Changes to a minibinder against a Thermoprotei exonuclease

Target sequence: MILVLHAPTSPHMVVEFVKTASVARIARELVIVITRPGGLAAQSGVPEAWKHAHKSGLAFSVLPELSDAIDLYKPSEIYIFSRTREWVDFKEVMIGSNTMLIFPSGEQPLGKEGVERARGVGFSEFSKDLGPVQSLSIALYIVMTKTSLVKNE

Starting binder: SLEEKIKEFFEKMFDEPVKIEKEKEIIIKRSSGKELTLYILKVYDEDGNELDGSPVQVIVDNGIVYINNDN

The site on the exonuclease has a helical face bearing Val46, Pro47, Trp50 and His54, a strand from Phe60 to Leu63, and an acidic patch at Asp68 and Asp71. The binder lays its first helix against the helical face and pairs its fourth strand with the target strand through the backbone of Ile67. Its Arg30 and Ser31 meet the acidic patch. All structures and outcomes here are computational predictions, not measured results.

1. D52H with N71F is strongly disfavored by the calculation. The binder's loop residue Asp52 had hydrogen-bonded to target His54, while its terminal Asn71 only grazed target Gly57 to Ala59. The candidate cannot be placed reliably, so neither ring can be blamed individually. The starting binder remains the working design.

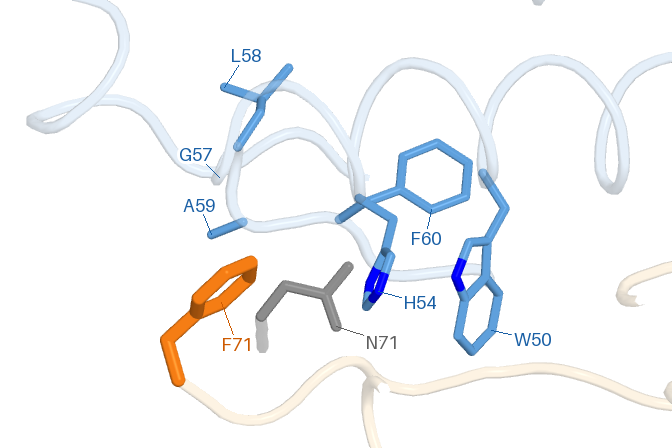
N71F near target Gly57, Leu58 and Ala59, with the old side chain in gray, the new in orange and target residues in blue. Throughout, dashed lines are the polar contacts of just the one model drawn; only those that persist from model to model count as bonds in the text.

2. With G53M and Y66F, predicted binding is reduced. Met53 adds loop packing against target Trp50 and His54, and Phe66 keeps the tyrosine's partners on the target. However, binder Phe14 leaves Trp50, and binder Phe9 and Lys12 leave target Pro47. Despite some new helix contacts, the methionine may be crowding this face. Both changes are dropped.

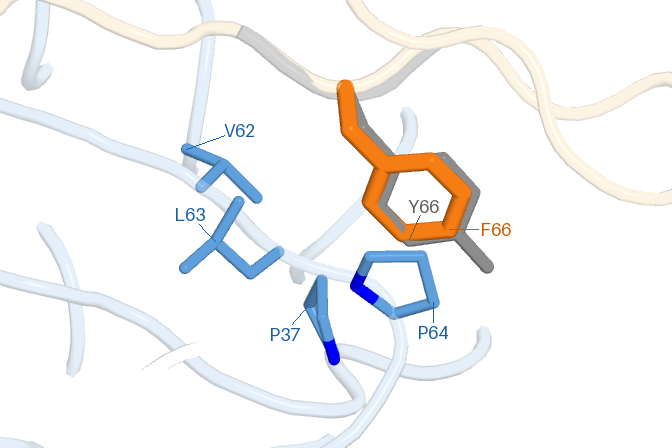
Y66F beside target Pro37, Val62, Leu63 and Pro64.

3. I64W and N69W make the modelled interface deteriorate sharply. Binder Ile64, on the fourth strand, lay lightly against target Ala42, and Asn69 made a backbone hydrogen bond to target Ser61. No dependable pose emerges, perhaps because one or both tryptophans obstruct strand pairing. Neither is kept.

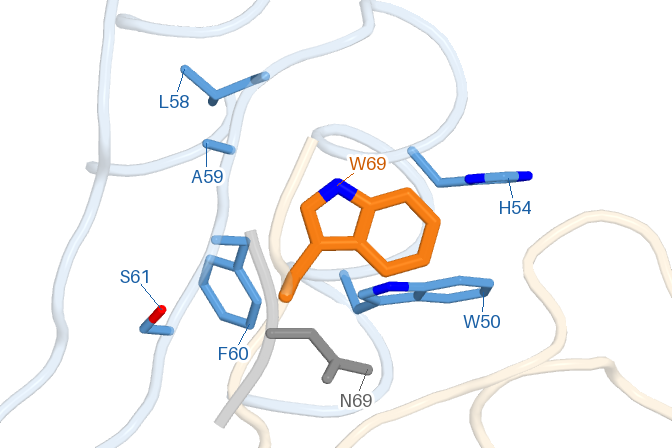
N69W near target Trp50, Phe60 and Ser61.

4. The combination M13I, N69K and D70L is disfavored. Ile13 extends the helix contact from target Trp50 to Pro47 and Lys51. Lys69 reaches Trp50 and pairs its backbone with target Phe60, and Leu70 rests on target Tyr73. The only loss elsewhere is binder Asp15 packing on Lys51, so the contacts explain little. The working design stands.

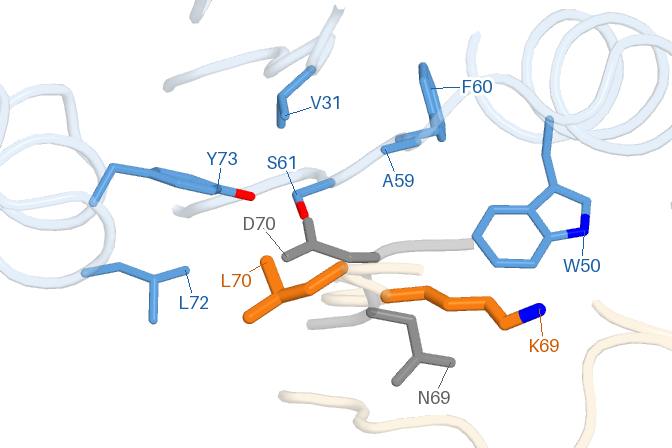
N69K and D70L among target Trp50, Phe60, Ser61 and Tyr73.

5. On making D15G and D70S, the modelled interface improves. Gly15 gives up a salt bridge to target Lys51, Ser70 only brushes target Ser61, and binder Met13 gains packing on target Pro47. The salt bridge appears dispensable. Glycine may let the end of the helix settle, or removing a carboxylate near target Val31 and Tyr73 may lower the cost of shedding water. This becomes the working design.

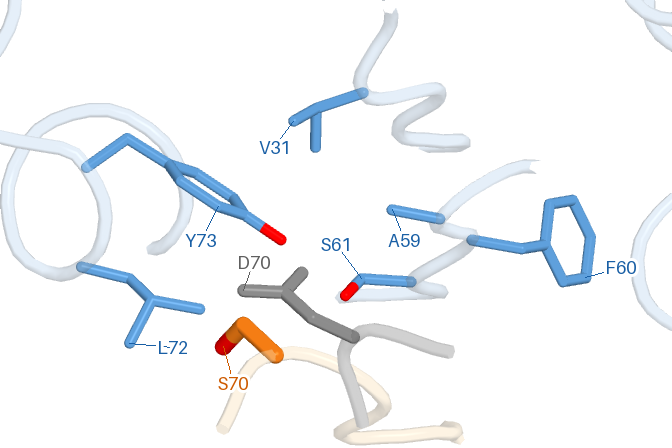
D70S near target Val31, Ser61 and Tyr73.

6. E8S, F14W and S70A together greatly reduce predicted binding. Position 8 stays off the target, Ala70 touches it only lightly, and Trp14 still meets target Trp50. Binder Lys12 loses its hydrogen bond to target Ser44, and Asp52 its packing on target His54. The larger ring could shift the helix, or serine could destabilize it. The candidate is set aside.

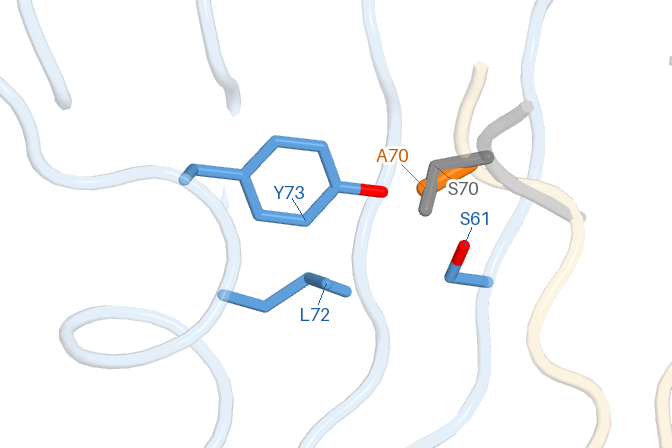
S70A near target Ser61, Leu72 and Tyr73.

7. The calculation strongly disfavors F14Y with D52S. Tyr14 does not hold the phenylalanine's contact with target Trp50, and Ser52 merely skims target His54, where aspartate had hydrogen-bonded. The bond from binder Lys12 to target Ser44 also goes. Loosening neighboring contacts on the target helix may account for the drop, and the pair is not adopted.

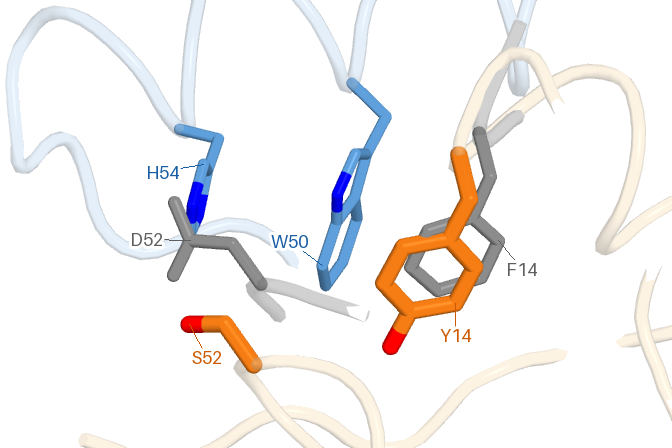
D52S and F14Y facing target Trp50 and His54.

8. For F14Y with L41F, predicted binding is much reduced. Tyr14 does pack on target Trp50 here, while position 41, on the second strand, has no lasting target contact before or after. The losses at target Ser44 and His54 match candidate 6. Phe41 might disturb the binder's own packing, though the contacts cannot show this. Neither change is retained.

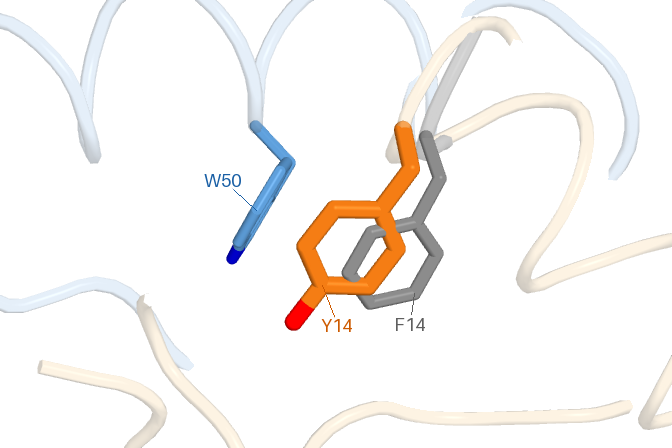
F14Y beside target Trp50.

9. F14Y, V56M and N69P are favored as a set. Tyr14 stays on target Trp50, which Met56 now just reaches from the third strand. Pro69 trades hydrogen bonds to target Phe60 and Ser61 for packing on Ser61 and Leu72, and may stiffen the binder's tail. The bond to target Ser44 is lost again, so neither that loss nor Tyr14 alone seems to explain the preceding declines. All three changes enter the working design.

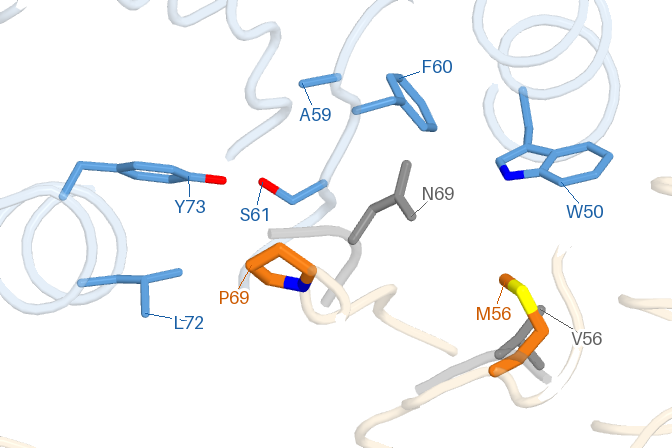
N69P and V56M with target Trp50, Ser61 and Leu72.

10. D52S with N68L improves predicted binding. Ser52 hydrogen-bonds to target His54 through both backbone and side chain, and Leu68 packs on target Leu63, a nonpolar surface that asparagine scarcely touched. Binder Met56 and Ile64 settle onto target Trp50 and Ala42, although contacts with target Asp71, Pro37 and Ser61 lapse. Compared with candidate 7, the result suggests that serine's value depends on its surroundings. Both changes are carried forward.

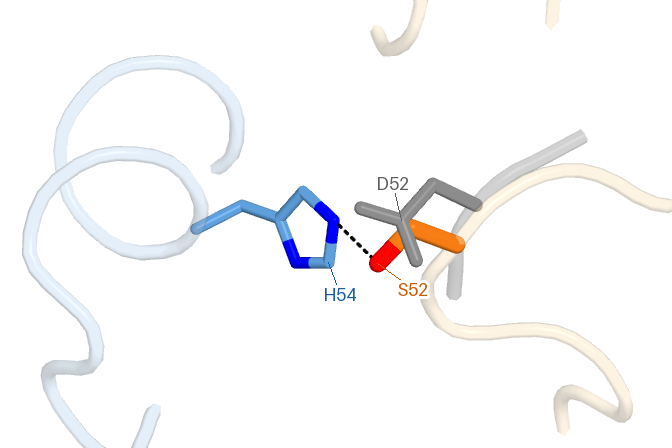
D52S beside target His54.

11. The modelled interface deteriorates with M13Y and Y66F. Phe66 preserves the packing on target Val62 to Pro64. Tyr13 keeps target Trp50 but exchanges Pro47 for Lys51, while binder Tyr14 leaves Trp50 and Ser52 loses its bonds to target His54. A rigid ring at 13 may displace its neighbors, despite gains elsewhere. The working design is unaltered.

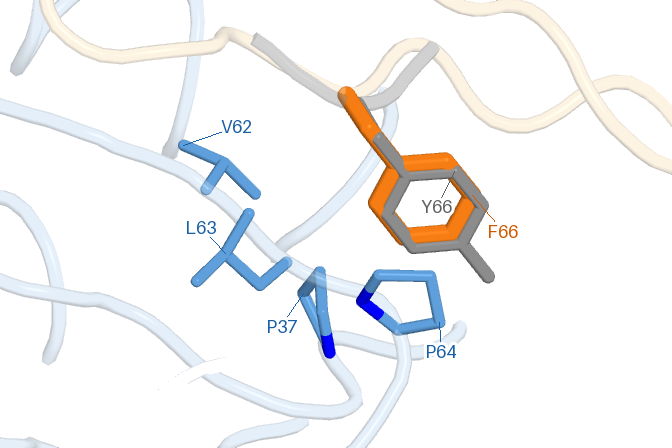
Y66F against target Val62, Leu63 and Pro64.

12. L68I with P69A leaves predicted binding about the same. Ile68 covers target Leu63 as leucine did. Ala69 gives up target Leu72 for Ala59 and Phe60, and restores a backbone bond to Ser61. Gains and losses elsewhere seem to offset each other, and Leu68 and Pro69 stay.

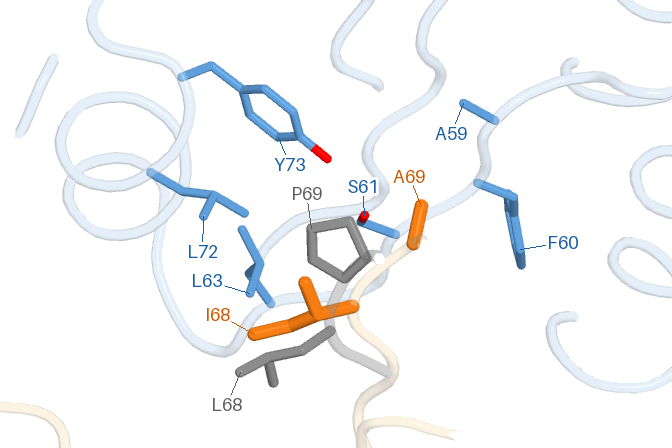
P69A and L68I along target Ala59, Phe60, Ser61 and Leu63.

13. Y14I and R30K are heavily disfavored. Lys30 maintains the loop's salt bridge to target Asp68, but Ile14 loses target Trp50, and binder Ser52 loses its backbone bond to target His54. The missing aromatic contact is the likelier cause, although lysine is not tested alone. Both are discarded.

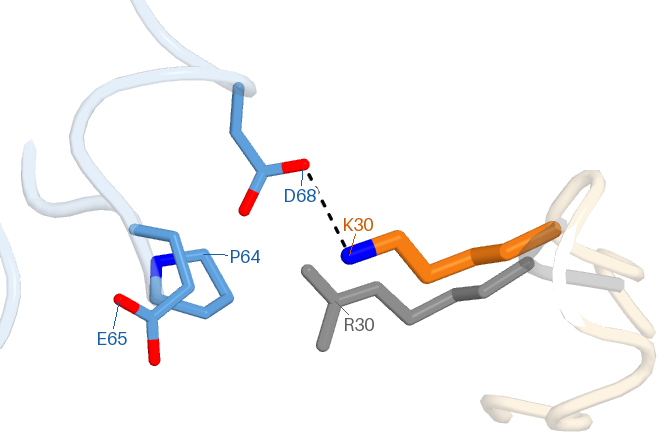
R30K near target Pro64, Glu65 and Asp68.

14. The calculation is essentially indifferent to Y14F with I67L. Phe14 still packs on target Trp50, suggesting that the ring matters more than the hydroxyl. Leu67 retains the backbone pairing with target Val62 and adds contact with Phe60, while binder Met56 slips off Trp50. The working design keeps Tyr14 and Ile67.

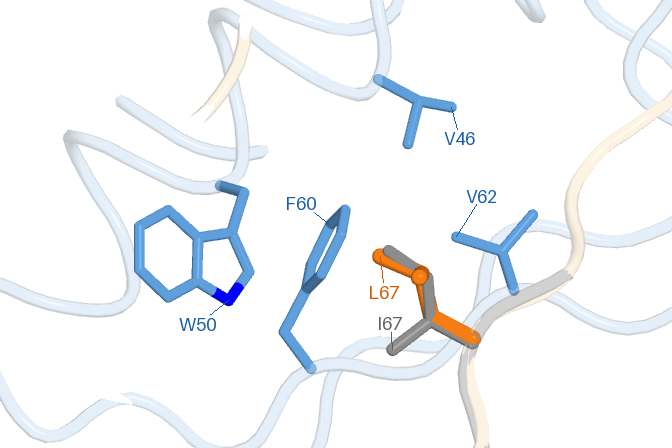
I67L among target Val46, Trp50, Phe60 and Val62.

15. With I28F and E35D, predicted binding is improved. Phe28, on the first strand, only grazes target Asp68, and position 35 remains off the target. Binder Ser31 regains its hydrogen bond to target Asp71, and Tyr66 its packing on target Pro37. The benefit is probably indirect, perhaps from positioning the loop that carries Ser31. Both changes join the working design.

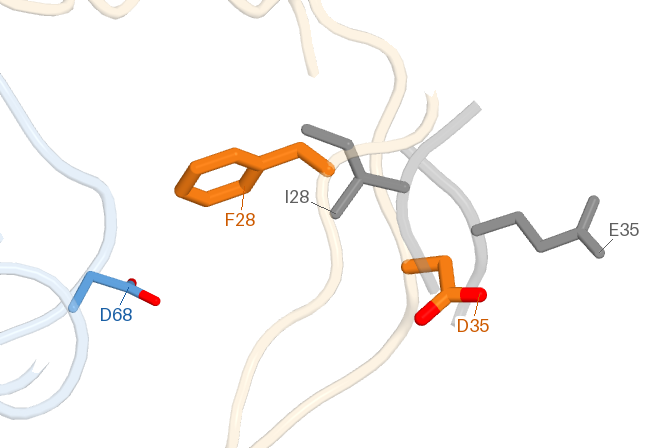
I28F and E35D, shown with target Asp68.

16. M13F with Y66L brings a large deterioration in the modelled interface. Phe13 leaves target Pro47 and spreads over Trp50, Lys51 and His54, and binder Tyr14 loses Trp50, as in candidate 11. The smaller Leu66 no longer reaches target Pro37, and binder Leu68 comes off target Leu63. New helix contacts evidently do not compensate, and the candidate is dropped.

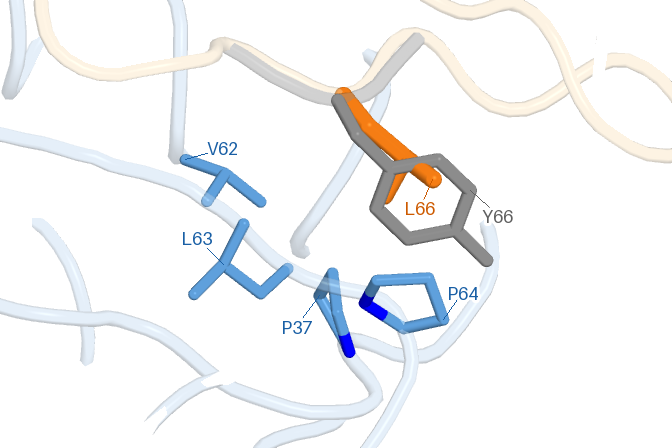
Y66L beside target Pro37, Val62, Leu63 and Pro64.

17. Predicted binding is roughly unchanged by I64V and I67M. The shorter Val64 barely reaches target Ala42. Met67 moves its side-chain packing from target Val62 to Trp50 and Phe60 while preserving the backbone pairing, which may be what matters most there. The working design is retained.

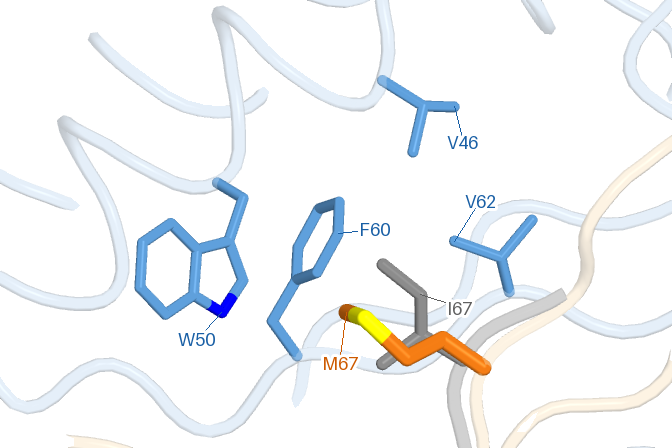
I67M among target Val46, Trp50, Phe60 and Val62.

The best design overall is candidate 15, carrying F14Y, D15G, I28F, E35D, D52S, V56M, N68L, N69P and D70S. Its predicted binding is far better than at the start, and its interface is modelled with confidence.

Final binder: SLEEKIKEFFEKMYGEPVKIEKEKEIIFKRSSGKDLTLYILKVYDEDGNELSGSPMQVIVDNGIVYILPSN

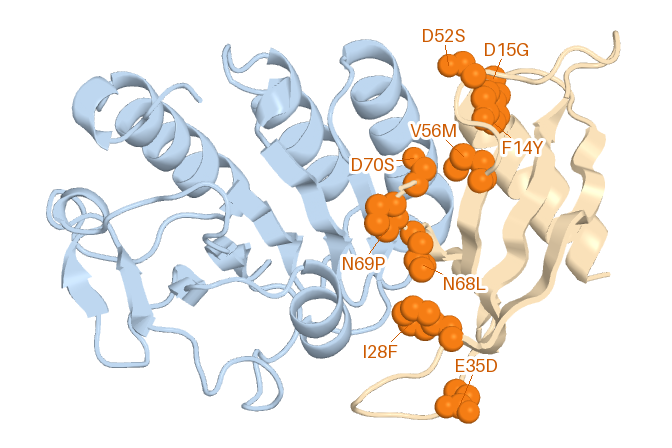
The final complex, with the target in pale blue, the binder in pale orange and side chains that differ from the start as orange spheres.

The predictions favor a binder that covers target Val46, Pro47 and Trp50 with nonpolar side chains: Phe9, a flexible Met13 and either tyrosine or phenylalanine at 14, with Met56 alongside. Along the target strand, they favor backbone pairing from binder position 67 to Val62, with isoleucine, leucine or methionine tolerated there. Binder Tyr66 spans target Pro37 and Val62 to Pro64, an aliphatic residue at 68 covers target Leu63, and proline or alanine fits at 69. At the polar edges, binder Lys12, Arg30, Ser31, Ser32 and Ser52 meet target Gln43, Asp68, Asp71, Glu113 and His54, respectively. The salt bridge to target Lys51 appears unnecessary.

The calculation disfavors candidates with aromatic rings at 13, isoleucine or tryptophan at 14, replacements for Tyr66, or tryptophans at 64 and 69. Each was tried alongside other changes, so these cautions apply most firmly to the combinations.